Researcher: How can a nanobody cover greasy methionines and leucines while satisfying the charges and exposed backbone among them? That is the problem at this site on a putative zinc ribbon domain-containing protein from Bacteroidota.

The target, possibly a single domain, is: MENKIICQSCGMPLDTEAVKGTEKNGLKSNEYCKYCYEDGTFKNPKMNLEDMENNVKNQMKKLELHEYAIQKAVNILPALKRWKSN

The starting nanobody is: QVQLVESGGGSVQAGGSLRLSCAASGNTSSIFYVGWFRQAPGKEREGVAALDTSDGITYYADSVKGRFTVSLDNAKNTVYLQMNSLKPEDTALYYCAAVVKEGDSWYYGFPAKKYWGQGTQVTVSA

Predicted structure:
């Protein structure tokens, strides 16, 4: 029962309704967080995988997270739905 | 909107043990990472141990691996740092910090804000 739902754009856990993004009809997304996705669209639709990887890395470094935690967060991004279909 | 209170510090002789507590209150459901940091006299603050609350994975500085263990009691919203085989070099002011998913500091991919406790002193005598 440890199968947690994560944002398919940035890897953020979607563990409460408040962090979920919205579809065009206003329903909460079970695939994307509110920081990546709203009203059925990505908030930065031109961002590529490399941009997201660098952004996640830089933000986690500012928060002083352990380097292995940062590496883990960056390493899952290529497999996420938004990025893996090249 | 997260408050952290450390406790459990004190004085102990080398080889002894202490357990630090970091009790969280407020919007605790937003916490995804809790870290223990320490600052010894004349040194820069360093990360000691951490817990990713989303998957339970823990992380340690090399200097404390095998001696320190971080754990979580969800029912009490409390993170513990069990410190065994203490050395004089472990003497420091110990802080916990919580990283939460919300706040004004969000960026693409990882919006987060960090909150600090006030610290608890650990003194290890030879």
């Amino acid at each position: 029962m440890e199968n947690k739902i994560i944002c398919q754009s940035c890897g953020m856990p979607l563990d409460t309704e408040a962090v979920k993004g919205t579809e065009k009809n206003g329903l909460k997304s079970n695939e994307y967080c509110k920081y990546c996705y709203e009203d059925g669209t990505f908030k930065n639709p031109k961002m590529n995988l490399e941009d997201m990887e660098n952004n996640v890395k830089n933000q986690m470094k500012k928060l002083e997270l352990h380097e292995y935690a940062i590496q883990k967060a960056v390493n899952i991004l290529p497999a996420l739905k938004r990025w893996k279909s090249n | 909107q997260v408050q952290l209170v450390e406790s459990g510090g004190g004085s102990v002789q080398a080889g002894g043990s202490l357990r630090l507590s970091c009790a969280a209150s407020g919007n605790t459901s937003s916490i995804f990472y809790v870290g223990w940091f320490r600052q010894a006299p004349g040194k820069e603050r360093e990360g000691v141990a951490a817990l990713d609350t989303s998957d339970g994975i823990t992380y340690y500085a090399d200097s404390v691996k095998g001696r320190f263990t971080v754990s979580l009691d969800n029912a009490k919203n409390t993170v513990y740092l069990q410190m065994n085989s203490l050395k004089p070099e472990d003497t420091a002011l110990y802080y916990c910090a919580a990283v939460v998913k919300e706040g004004d500091s969000w960026y693409y991919g990882f919006p987060a804000k960090k909150y600090w406790g006030q610290g608890t002193q650990v003194t290890v005598s030879a």

Modeller: Every structure and binding outcome here is computed, and none is measured. Numbering runs sequentially along each chain, without an antibody scheme. Substitutions are always in the binder, and each round is compared with the parent, the best design so far.

Researcher: Take F110I first. This CDR3 phenylalanine rests against the target's M60.

Modeller: The prediction is essentially unchanged, and the parent stays. Isoleucine lies against the target's C33 and Y35 instead, apparently trading one hydrophobic contact for others.

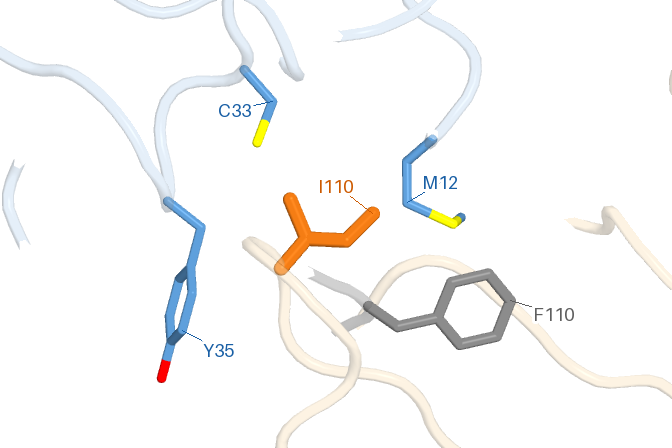
F110I near target M12, C33 and Y35, with the old side chain gray, the new one orange and target residues blue. These views use one predicted model apiece and draw its polar contacts as dashes; the text goes by what most predictions agree on, which may be fewer bonds.

Researcher: What about Y59F/E102M? In CDR2, Y59 covers target H66, Y68 and A69 and hydrogen-bonds to K72. In CDR3, E102 grazes target Y35.

Modeller: The pair is predicted to bind worse, with no reliable pose. Losing the tyrosine hydroxyl could matter, but so could the new methionine.

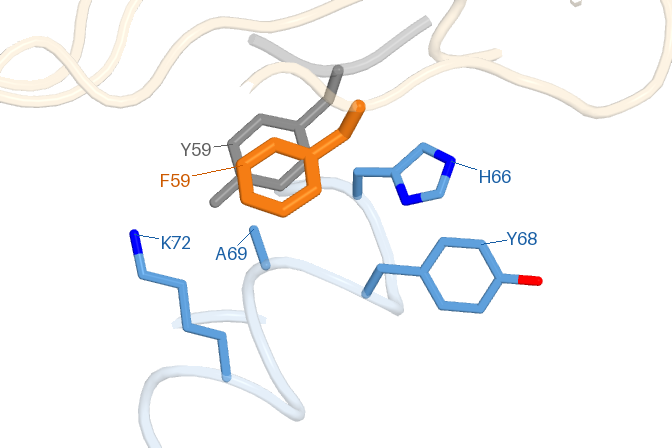
Y59F beside target H66, Y68, A69 and K72.

Researcher: And Y33A? This CDR1 tyrosine leans on target L65 and hydrogen-bonds to the backbone of H66.

Modeller: That brings a large predicted loss, and the pose becomes uncertain. Alanine presumably gives up both the nonpolar contact and the hydrogen bond.

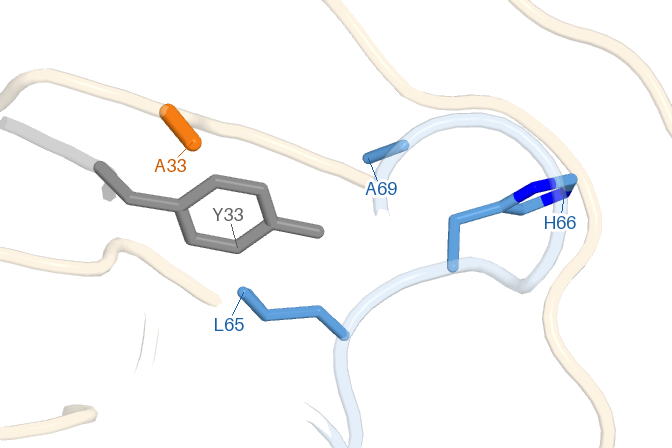
Y33A beside target L65, H66 and A69.

Researcher: Next is I57L/Y108T. CDR2's I57 just reaches target K72. CDR3's Y108 touches target N44 and M47, hydrogen-bonding to N44 and, through its backbone, to N55.

Modeller: This comes out ahead in the prediction and becomes the parent. L57 settles against K72, while T108 keeps only the packing and hydrogen bond with N44. Binder V99 shifts from target L63 to L65, and F110 picks up target V56. Leucine may suit lysine's nonpolar stem, or threonine may let CDR3 reseat; neither is tested alone.

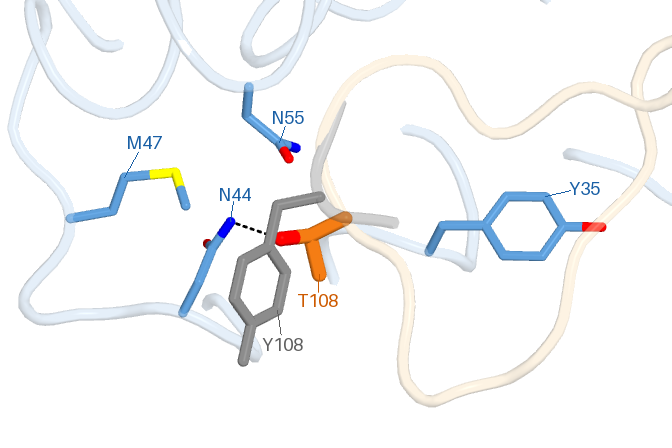
Y108T among target Y35, N44, M47 and N55.

Researcher: How does Y33D/T108D fare? Y33 holds target L65 and H66, and T108 holds N44.

Modeller: It falls far behind in the prediction and has no trustworthy pose. A carboxylate is probably a poor neighbor for leucine, though either aspartate could be responsible.

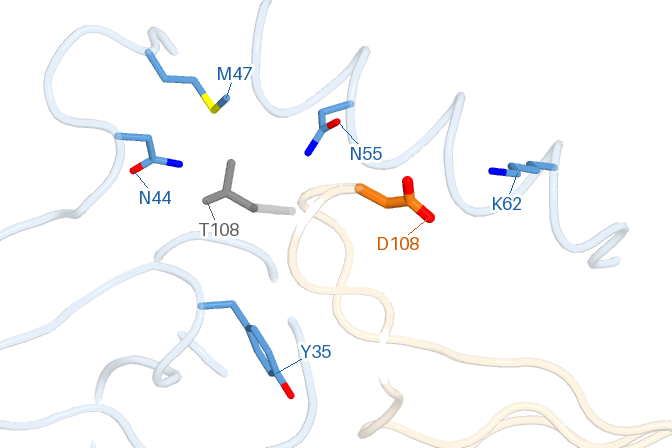
T108D overlaid on the parent's pose, near target Y35, N44, M47, N55 and K62.

Researcher: What of Y59I, replacing the tyrosine that meets target H66, Y68, A69 and K72?

Modeller: It is predicted to bind much worse, and cannot be placed with confidence. A short, branched side chain probably cannot cover this stretch as a flat ring does.

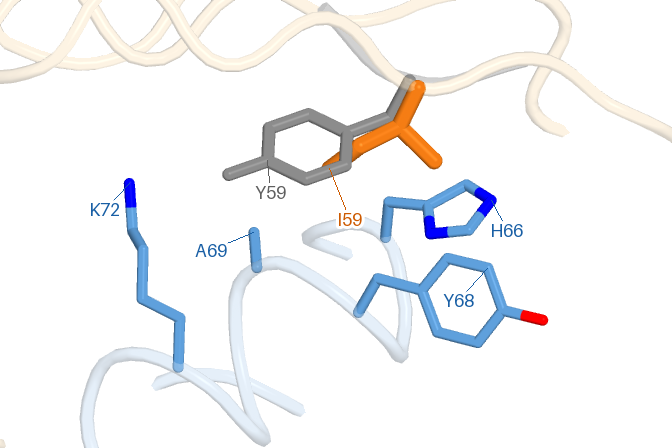
Y59I overlaid on the parent's pose, near target H66, Y68, A69 and K72.

Researcher: And Y59I/G103A? Besides those Y59 contacts, the backbone of CDR3's G103 hydrogen-bonds to target Y35.

Modeller: The predicted loss is again large, with no dependable pose. Y59I suffices for that, so we learn little about the alanine.

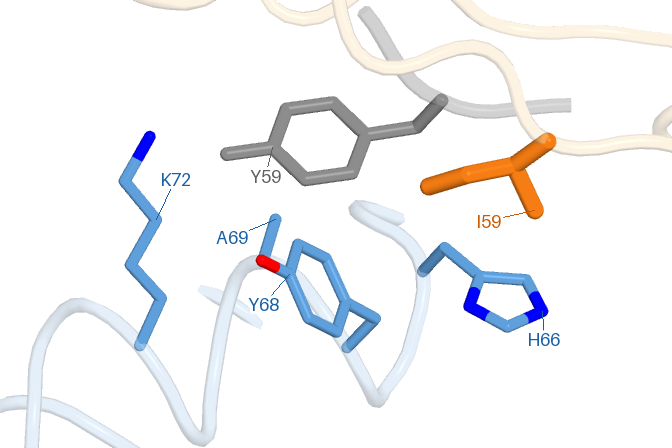
Y59I beside target H66, Y68, A69 and K72.

Researcher: Then comes S54F in CDR2, where the parent's serine only brushes target K4 and P13.

Modeller: This is a large predicted gain and becomes the parent, keeping I57L/Y108T. F54 lies against target K4, I6, P13 and D15, and its backbone hydrogen-bonds to K4. Binder D52 loses its salt bridge to target K72. The ring likely more than compensates by burying nonpolar surface that serine leaves open.

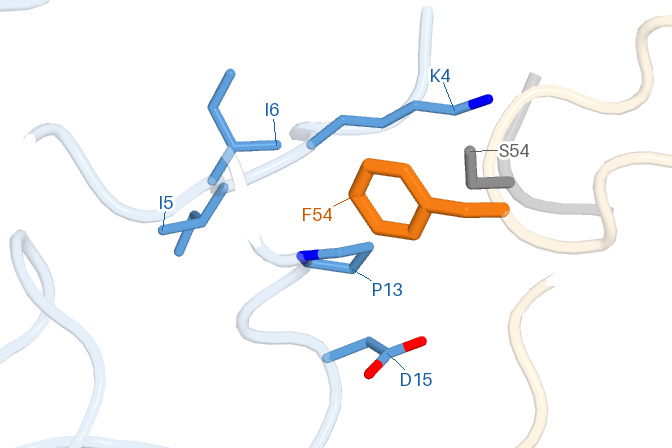
S54F among target K4, I5, I6, P13 and D15.

Researcher: What does Y59F/V99I do? Y59 now rests on target H66, Y68 and A69, and CDR3's V99 on L65.

Modeller: It comes out behind in the prediction. F59 keeps the same partners, I99 adds target L63, and binder D52 regains its salt bridge, so the contacts do not explain the loss. Both pairs containing Y59F are predicted to lose, but neither isolates it.

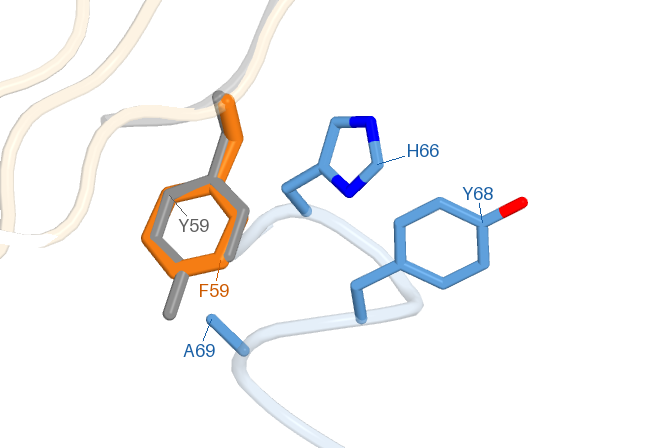
Y59F beside target H66, Y68 and A69.

Researcher: How about S29L in CDR1? The serine skims target D15 and T16.

Modeller: Predicted binding is about level, so the parent stands. Leucine only grazes T16, and probably sits too far out to bury much surface.

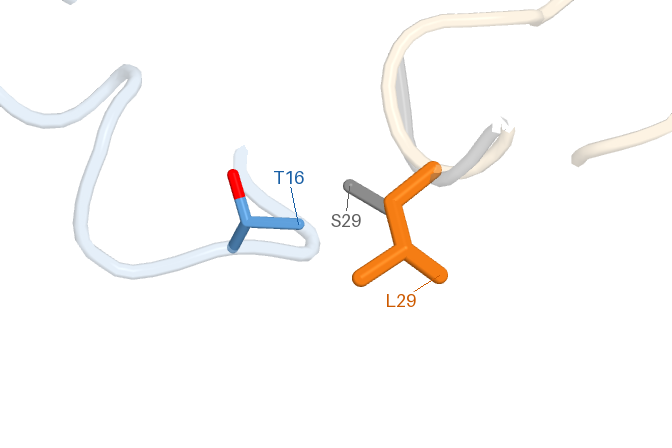
S29L near target T16.

Researcher: Now Y33F, at the tyrosine that meets target L65 and the H66 backbone?

Modeller: The variant is predicted to bind far worse. The ring still touches L65 and adds target A69, but the hydrogen bond disappears. Binder V99 lets go of L65, while Y107 gains packing on target Q59. Since only a hydroxyl is removed, its bond to H66 looks central to seating this region.

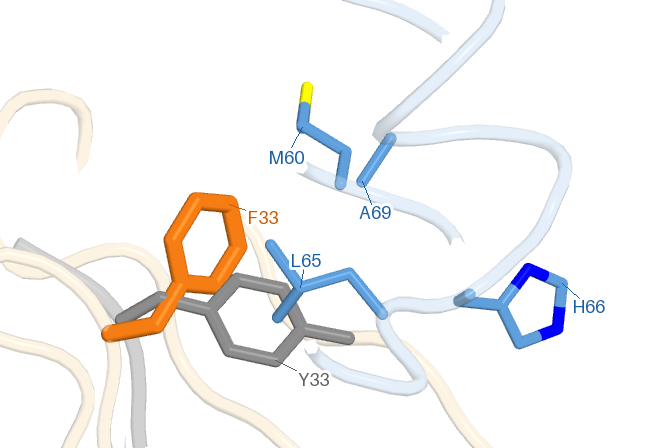
Y33F among target M60, L65, H66 and A69.

Researcher: And G103V, where the glycine now has only slight contact with target Y35?

Modeller: A large predicted loss follows. Valine does press against Y35, but binder F110 loses target G11. The branched side chain may distort CDR3, costing more than the added contact earns.

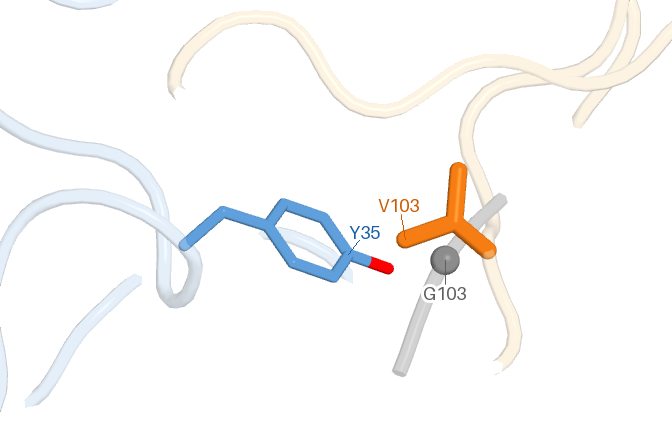
G103V beside target Y35.

Researcher: What about F110L? In this parent, the ring spans target C10, G11, M12, P13 and M60.

Modeller: The prediction puts it behind. Leucine keeps M12 and M60 and reaches target V56, but leaves C10, G11 and P13. Isoleucine's earlier tie, in a different parent, suggests that coverage of this loop matters here rather than aromaticity itself.

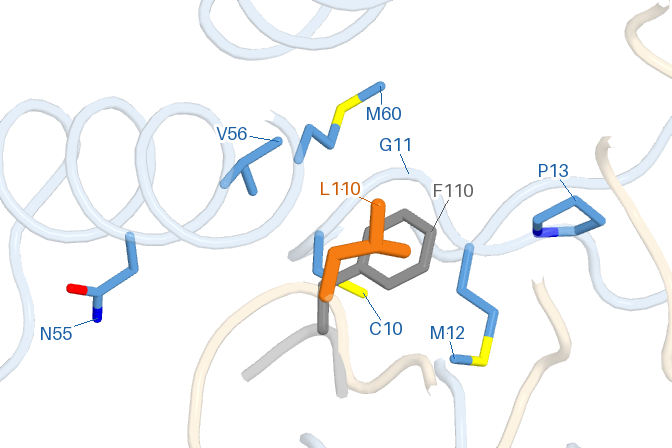
F110L among target C10, G11, M12, P13, N55, V56 and M60.

Researcher: Next, D55N in CDR2. The aspartate forms a salt bridge with target K72.

Modeller: There is no clear predicted change, and the parent is kept. The asparagine makes only glancing contact with target K4 and K72. The bridge seems to contribute little, perhaps because water competes for both charges.

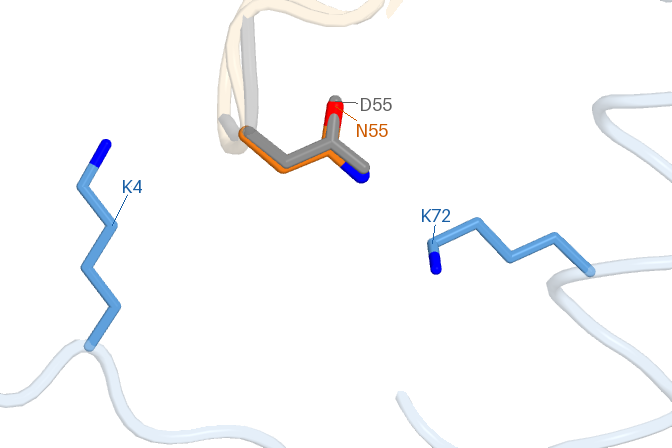
Binder D55N near target K4 and K72.

Researcher: How does G109S go? This CDR3 glycine shares a backbone-to-backbone hydrogen bond with target Y35.

Modeller: It comes out far behind in the prediction. Serine hydrogen-bonds to target N44 and touches M52, but the Y35 bond is gone. Binder T108 also loses its packing on N44, and F110 loses target G11. Even a small side chain may push this loop out of register.

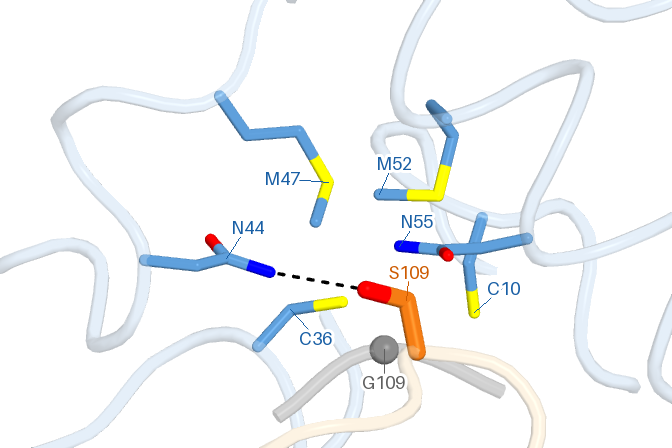
G109S among target C10, C36, N44, M47, M52 and N55.

Researcher: And Y59R, replacing the ring over target H66, Y68 and A69?

Modeller: That gives a large predicted loss and no reliable pose. Flexible arginine probably cannot reproduce the ring's packing, and its charge may sit badly near target K72.

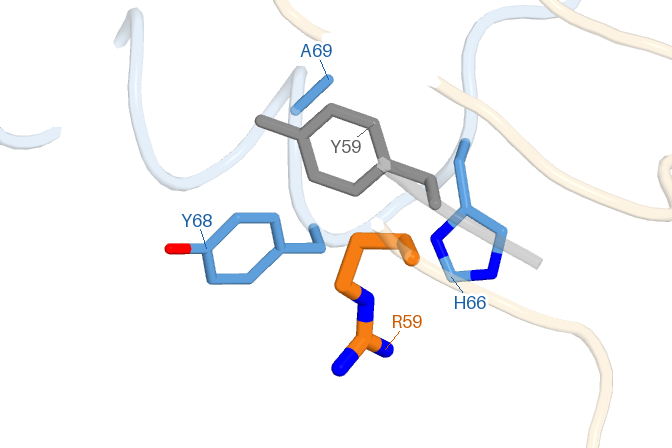
Y59R beside target H66, Y68 and A69.

Researcher: What happens with Y33Q, given the tyrosine's contacts with target L65 and H66?

Modeller: Predicted binding is much worse. Glutamine touches L65 without bonding to H66, and binder V99 loses L65. A hydrogen-bond donor apparently also needs tyrosine's reach and rigidity.

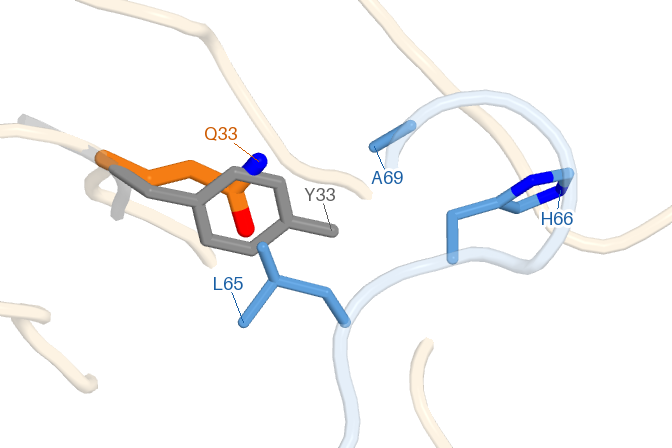
Y33Q beside target L65, H66 and A69.

Researcher: And Y33I, against the same target L65 and H66?

Modeller: This too lands far behind in the prediction. Isoleucine keeps L65 but cannot supply the hydrogen bond. Binder V99 and T108 lose their packing on target L65 and N44, respectively. Hydrophobic contact alone seems insufficient here.

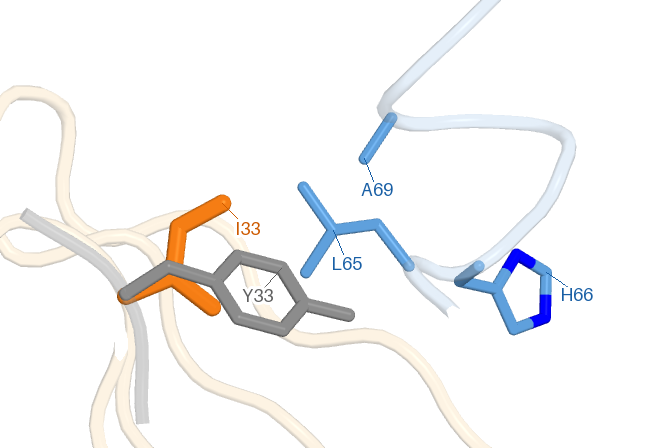
Y33I beside target L65, H66 and A69.

Researcher: Which design is best overall?

Modeller: The one carrying S54F/I57L/Y108T, which is predicted to bind far better than the start and has a confidently modelled interface.

Its sequence is: QVQLVESGGGSVQAGGSLRLSCAASGNTSSIFYVGWFRQAPGKEREGVAALDTFDGLTYYADSVKGRFTVSLDNAKNTVYLQMNSLKPEDTALYYCAAVVKEGDSWYTGFPAKKYWGQGTQVTVSA

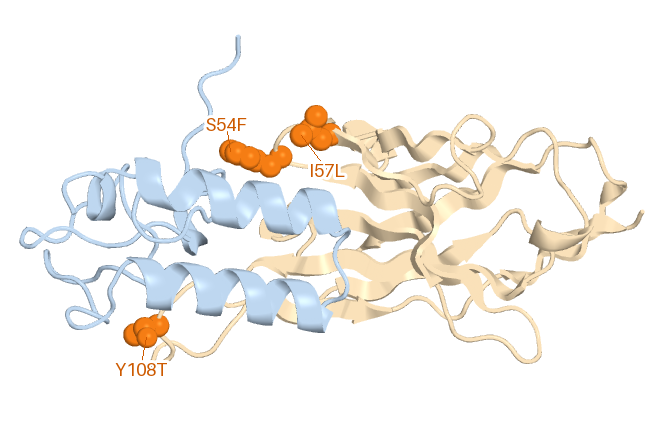
The whole final complex, with the target pale blue, the binder pale orange and side chains that differ from the start as orange spheres.

Researcher: So what does this target want from a binder?

Modeller: The predictions favor well-placed rings: binder Y33 on target L65 with its hydroxyl bonded to the H66 backbone, Y59 across target H66, Y68 and A69, F54 over target I6 and P13, and F110 along the target's C10 to P13 loop. They favor L57 and T108 as a pair, and glycine at binder positions 103 and 109, near target Y35.

Salt bridges from binder R45 and K114 to target E64, and from K101 to target D15, appear in both the starting and final models but are untested. Those to target K72 look dispensable, and binder position 29 seems to offer little. The predictions argue against replacing Y33, putting a branched or positively charged side chain at binder position 59, or adding bulk at those CDR3 glycines, even when it creates a new contact.